# A helical minibinder at the active site of MsrA

A catalytic cysteine, flanked by a tryptophan, marks the active site of bacterial peptide methionine sulfoxide reductase MsrA, an enzyme that repairs oxidized methionine. Here a 65-residue minibinder is varied against this target, and each mutant is compared with the parent, the best design up to that point. All structures and outcomes are computational predictions, untested by experiment.

Target sequence: MKTLGKISKIALVAFFSLQTFSMAALAETTYLGGGCFWGVQDLIRKQPGVTATEVGYMGGDEAKANYELVHTGTTKFAETVKIDFDPKKTSFEKILLYFFKIHDPTTMNQQGNDKGPQYRSVIFYTSDKQRVIAQDMIARVNKSKAWKKPVVTEVTPSSKWIKAEDYHQDYLVKNPNGYTCHFERKIDL

Starting binder: MSLEEEIHKAQLRGEIKELKKEIKEFKRLRKIAKKSGNPSYLEHVKMLLKGLKNQKKRKEKELAQ

Folding the sequences together gives this model.
């Protein structure tokens, strides 16, 4: 009787600990900049295993950012998509493969007609594992010769995330015929 | 009118009010973007403003139903 009660209390604590561990392992996060974040968010949100997306600014030193400040071109902030994904349904590698199909990774501080450092191609990794995968993916993309110029995508640690103004969130859901310069290219990487 | 319809219309009025505030802000930003000499910035502000105006029109039409 007393030994069964102790086993039940231990099992309850272990069950709670397993439950909290499982929830903590349900999502992995990365941050990608590939030009105007309206188009990148719209395409990435549709990918299998992506559970949440947000648009914002990363890579600058200022304590605050907003759309006006970022577009002075005087900060190091990139327009960036925060991506939460279920590692059981997809992988960082699969997300990056798609990322390299939807934007031009070969232009410095530019994406199509969008010019400035805020539109640069950048991977803000959240772990050393992501860093290695990103570097390997860049090597793979270069080897594929699908792009006529070398990949210039920056690979750098994630830093302070600043969520963009609400009117930027899910812009193309709110505006189905809105501006985008992003599309999936029919290329083999 | 049902309670559900009253709640929905109140939500629409709140959303329209917020869109009017955003439109006013983007009209201000359009002037700044035009003076900046950055054509990409001006284009994006214009498209954002157009999108906000279209959202407001859709919600006003829905509110009138």

## The Asp114 loop and the neighbouring aromatic surface

E43R, in the binder's second helix, is predicted to be helpful. The starting design cannot be placed reliably on the target, whereas in the mutant Arg43 forms a salt bridge with target Asp114, hydrogen-bonds to the backbone of Asn113 and rests against Tyr179. Exchanging a negative charge for a positive one near an aspartate plausibly turns repulsion into attraction. This mutant becomes the parent.

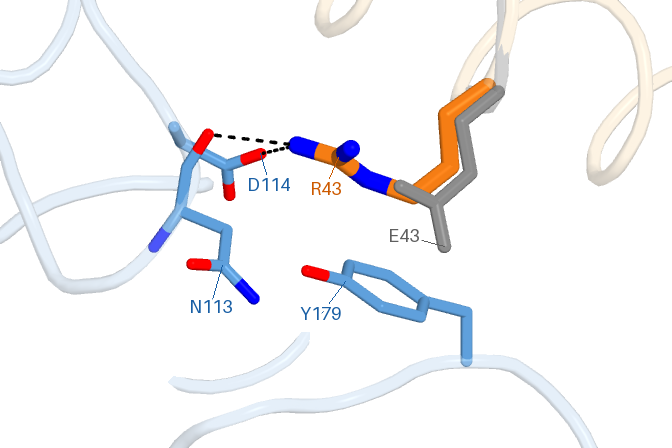
E43R, with the old side chain in gray, the new one in orange, and target Asn113, Asp114 and Tyr179 in blue. Throughout, dashed lines are the polar contacts of just the one model drawn; the text goes by what most predictions agree on, which may be fewer bonds.

With H44R, predicted binding is weaker. The parent's His44 lies against target Cys36, Trp38, Asp114, Tyr119 and Tyr179, and hydrogen-bonds to Asp114. With arginine there, the binder has no dependable placement. Despite the nearby acid, this enclosed position seems to suit a compact ring better than a long cation.

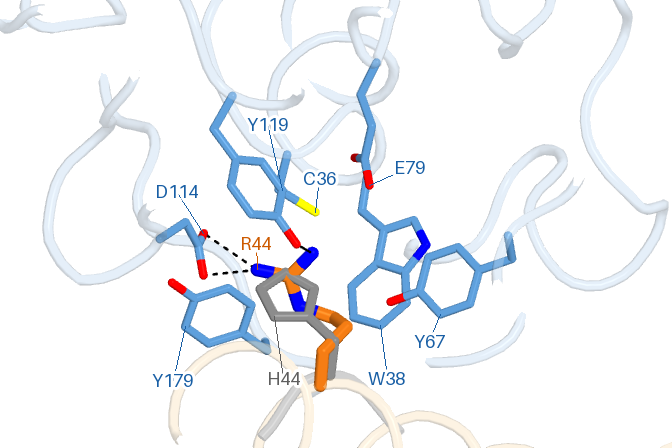
H44R among target residues including Cys36, Trp38, Asp114 and Tyr119.

L48Y is predicted to be harmful. Binder Leu48 meets an aromatic surface made of target Trp38, Tyr67, Tyr167, His168 and Tyr171, and the mutation leaves the binding mode uncertain. A rigid, hydroxyl-tipped ring is probably too large for the space.

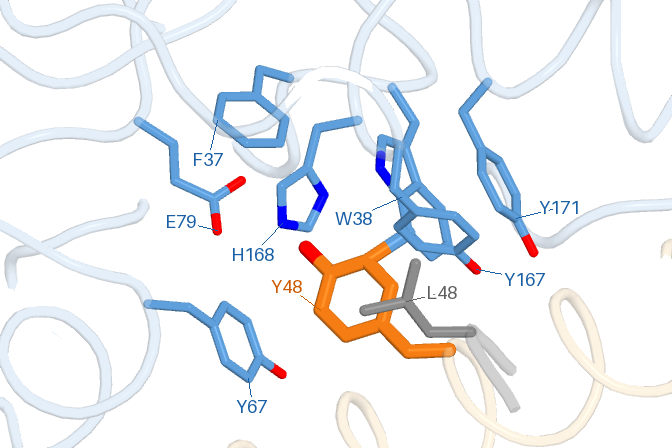
L48Y with target residues including Trp38, Tyr67, Tyr167, His168 and Tyr171.

S40R makes predicted binding much weaker. Binder Ser40 hydrogen-bonds to the backbone of target Asn113 and Lys115, while the mutant finds no reliable position. Serine must sit close to a backbone to bond with it, which likely leaves little room for arginine.

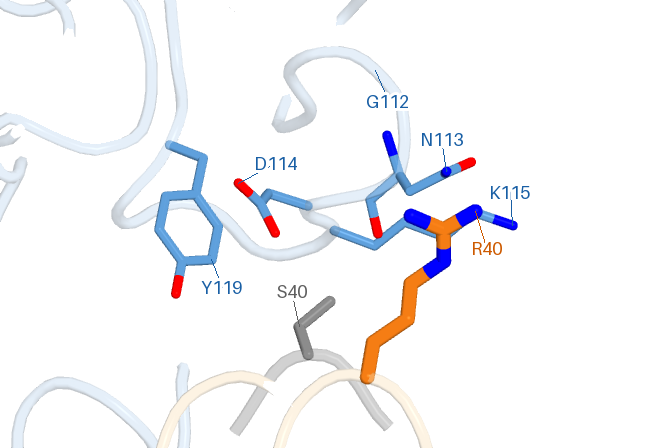
S40R laid onto the parent's pose, beside target Asn113, Asp114, Lys115 and Tyr119.

S40T makes predicted binding stronger. Binder Thr40 keeps the hydrogen bonds to the backbone of target Asn113 and Lys115 and adds contact with Asp114 and Tyr119. Threonine offers the same hydroxyl as serine, and its extra methyl group appears to fill a small gap. The mutation joins E43R in the parent.

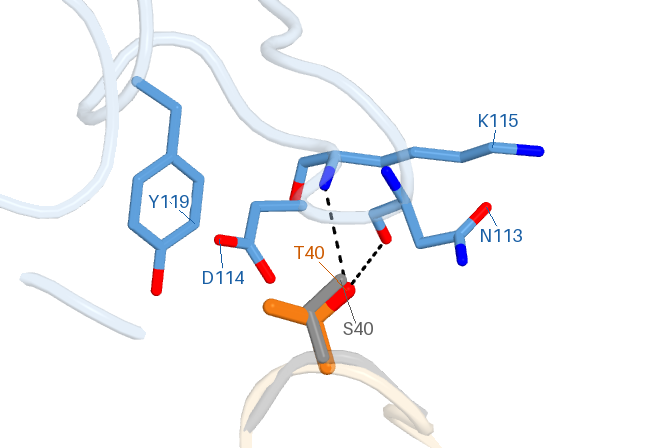
S40T beside target Asn113, Asp114, Lys115 and Tyr119.

H44R, repeated in this new parent, is predicted to be very harmful. Here binder His44 touches target Cys36, Asp114 and Tyr119 and still hydrogen-bonds to Asp114. Arginine again leaves the complex ill-defined, so the preference for histidine holds in both backgrounds.

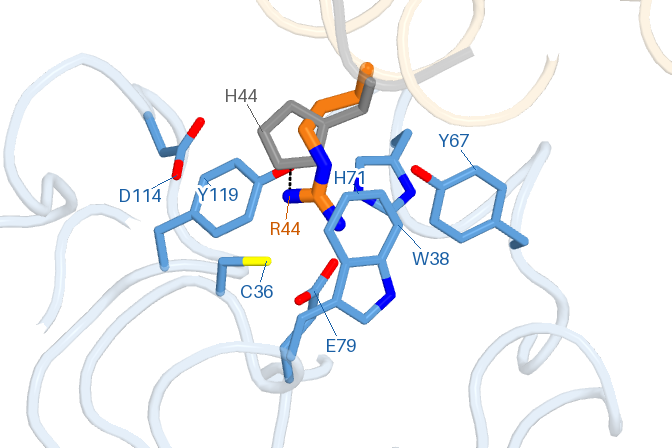
H44R in the Thr40 background, with target residues including Cys36, Trp38, Asp114 and Tyr119.

## From Asn175 across to the His71 helix

Predicted binding is far weaker with G51K. Binder Gly51 only grazes target Asn175, yet the lysine mutant cannot be positioned with confidence. The lack of a side chain may be what lets the helix approach closely, so a position with little contact is not necessarily free to change.

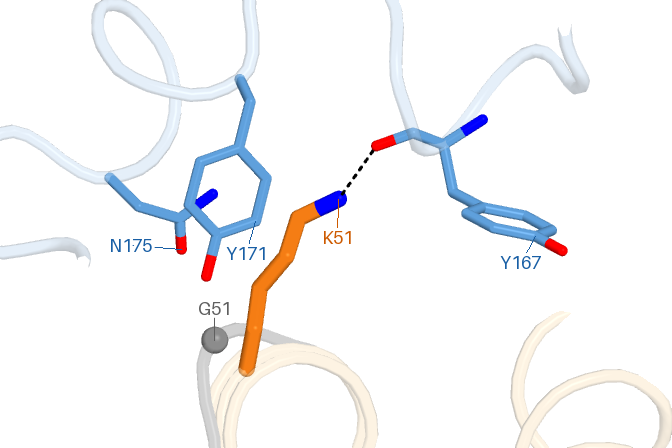
G51K near target Tyr167, Tyr171 and Asn175.

Y41W is predicted to be harmful. Binder Tyr41 leans on target His71. Tryptophan reaches Tyr67 and Glu68 as well, and binder Val45 gains contact with target Tyr67. The wider contact does not explain the loss, and it cautions against equating more touching with a better fit.

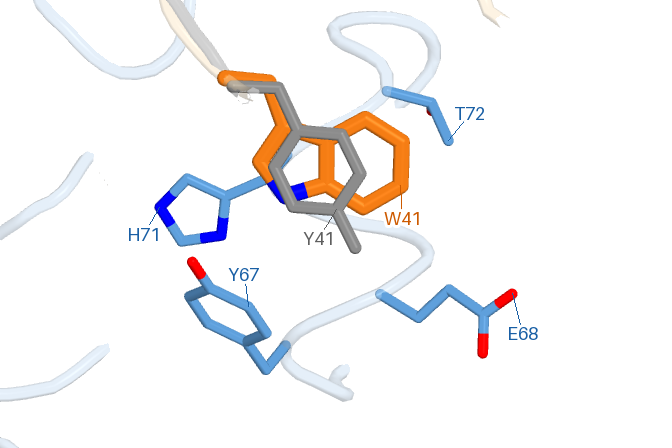
Y41W facing target Tyr67, Glu68, His71 and Thr72.

Y41R also weakens predicted binding. Arginine lies along target His71 and Thr72, and binder Val45 again meets target Tyr67, but binder Asn38 loses its hydrogen bond to the backbone of His71. A flexible chain may sit less well against the target histidine than the tyrosine ring does.

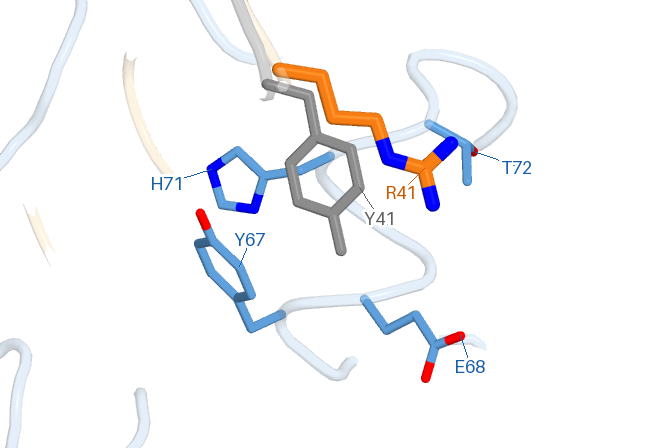
Y41R facing target Tyr67, Glu68, His71 and Thr72.

L48V is predicted to be harmless, though it brings no gain and the parent keeps leucine. Of leucine's aromatic partners on the target, valine retains only Trp38, and binder Glu25 comes near the like charge of target Glu68. These changes would suggest a cost, but the position apparently tolerates a smaller aliphatic group better than a bulky ring.

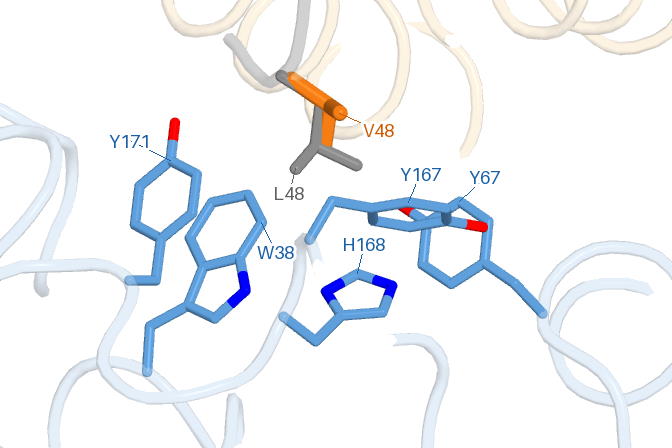
L48V with target Trp38, Tyr67, Tyr167, His168 and Tyr171.

For Y41Q, predicted binding is weaker. Glutamine still touches target His71, but the bond from binder Asn38 to that residue's backbone disappears, and binder Glu25 approaches target Glu68. With larger, charged and neutral polar replacements all falling short, tyrosine's particular shape seems to matter, and it stays.

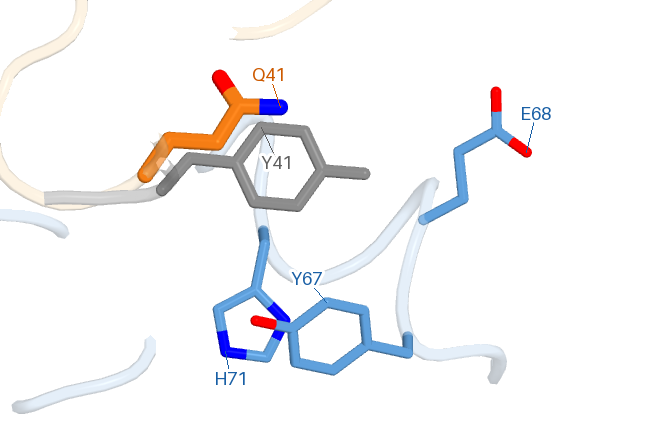
Y41Q beside target Tyr67, Glu68 and His71.

## The polar margins

L29H, in the binder's first helix, is predicted to be harmful. Both leucine and histidine rest against target Glu68, so the contacts offer no clear cause. Histidine's lower tendency to form a helix is one possibility.

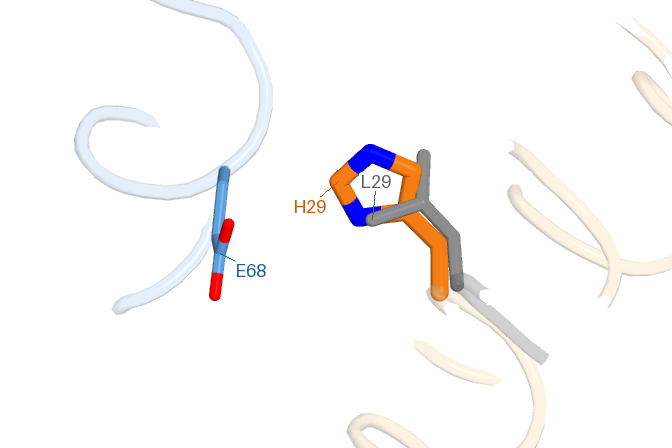
L29H next to target Glu68.

Q55E gives weaker predicted binding. Binder Gln55 hydrogen-bonds to target Asn175, whereas glutamate makes no lasting contact. Elsewhere, binder Arg43 gains contact with target Tyr179, and binder Asn38 loses its bond to target His71. An amide can donate a hydrogen bond and a carboxylate cannot, which may account for the difference.

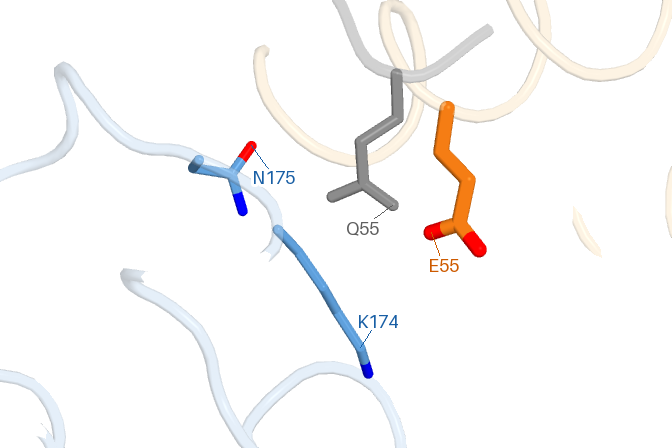
Q55E near target Lys174 and Asn175.

R43S is predicted to be harmful. The parent's Arg43 lies against target Asn113, bonds to its backbone and pairs with Asp114, while serine keeps no steady hold on the target. This suggests that arginine's reach and charge contribute something beyond removal of the original glutamate.

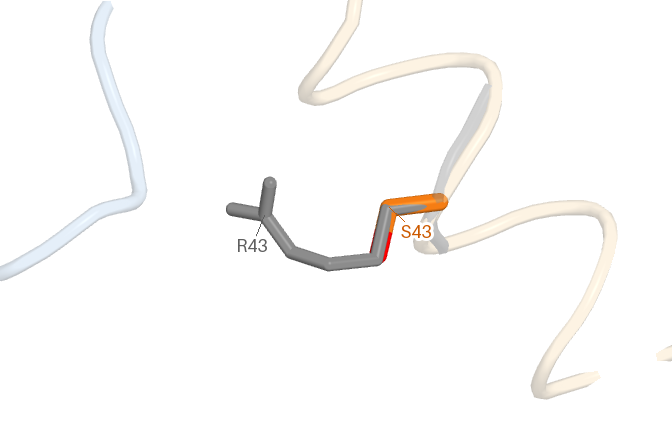
R43S with the parent laid onto the mutant's pose, where no target residue is near enough to be drawn.

## Around Tyr167

With F26V, predicted binding is much stronger. Phenylalanine and valine at this first-helix position both contact target Tyr167. The mutant also gives up the hydrogen bond from binder Asn38 to target His71, the bond from the backbone of binder Met47 to target Tyr171, and the contact of binder Leu48 with target Tyr67. The contacts do not explain the gain, although a smaller side chain might let the helices settle more comfortably. The mutation is carried forward into the parent.

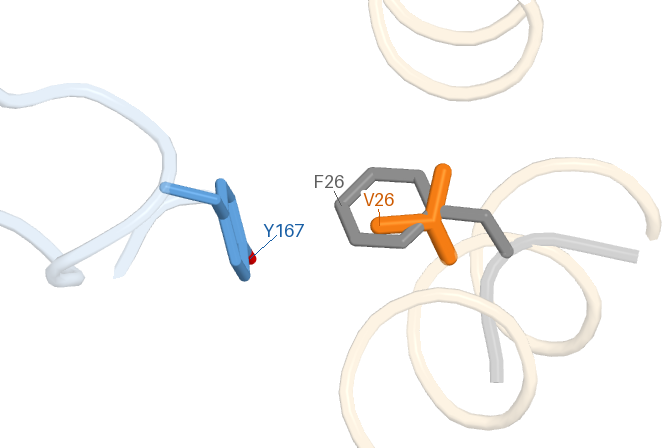
F26V against target Tyr167.

L52E leaves predicted binding about the same. Either side chain merely brushes target Tyr167 and Asn175, and binder Gln55 gains some packing against Asn175. The position is probably exposed enough for a charge to stay solvated. The parent retains leucine.

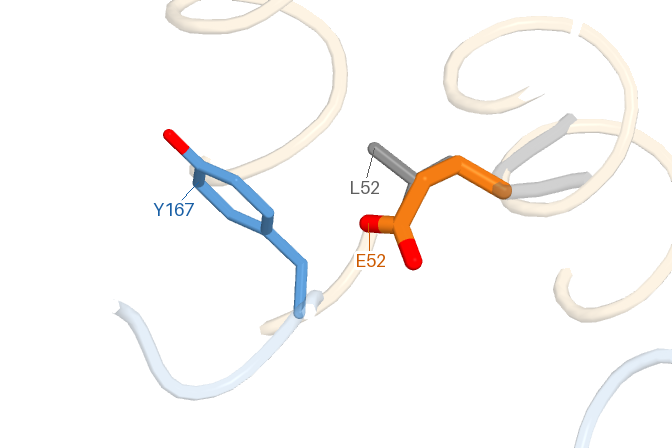
L52E near target Tyr167.

L48I is predicted to be harmless but no better, and it is not kept. Like leucine, isoleucine touches target Trp38, Tyr167 and His168, but it trades Tyr171 for Tyr67. Binder Glu22 gains a hydrogen bond to the backbone of target Tyr167 and binder Leu52 settles against the same residue, while binder His44 loses contact with target Tyr119. As with valine, another branched aliphatic side chain seems to serve about equally well.

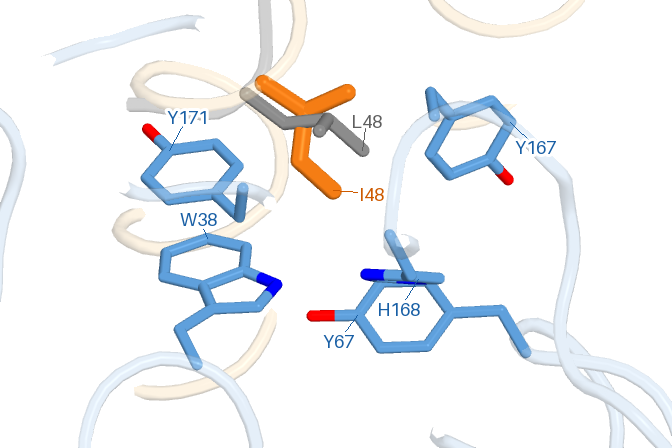
L48I with target Trp38, Tyr67, Tyr167, His168 and Tyr171.

## The interface as a whole

The best design of the series carries F26V, S40T and E43R. Its interface is modelled with confidence, and its predicted binding is much stronger than that of the starting binder.

Final binder: MSLEEEIHKAQLRGEIKELKKEIKEVKRLRKIAKKSGNPTYLRHVKMLLKGLKNQKKRKEKELAQ

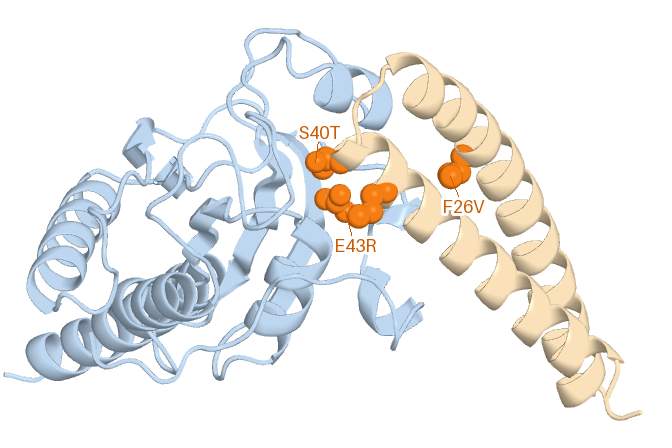
The final complex, with the target in pale blue, the binder in pale orange and the side chains that differ from the start as orange spheres.

The predictions favor a binder whose second helix carries most of the interface. Against the target's Asn113 to Lys115 loop, they call for a small hydroxyl-bearing residue at binder position 40, preferably threonine, and an arginine at 43 to pair with target Asp114. Histidine suits position 44, between target Cys36 and Asp114, and tyrosine suits 41, against target Tyr67 and His71. Binder Met47 and an aliphatic residue at 48, whether leucine, isoleucine or valine, cover target Trp38. Farther along, binder Gln55 hydrogen-bonds to target Asn175, and binder Arg58 to the backbone of Lys174.

On the first helix, valine is favored over phenylalanine at 26, beside target Tyr167, and leucine over histidine at 29, beside target Glu68. Binder Glu22 also touches that tyrosine, and binder Arg28 forms a salt bridge with that glutamate, although these residues, like Met47 and Arg58, are untested by mutation.

The predictions disfavor added bulk where the binder seems to lie close to the target, namely arginine at 40 or 44, tyrosine at 48 and lysine in place of Gly51. They also weigh against glutamate at 43 or 55, serine at 43, and tryptophan, arginine or glutamine at 41.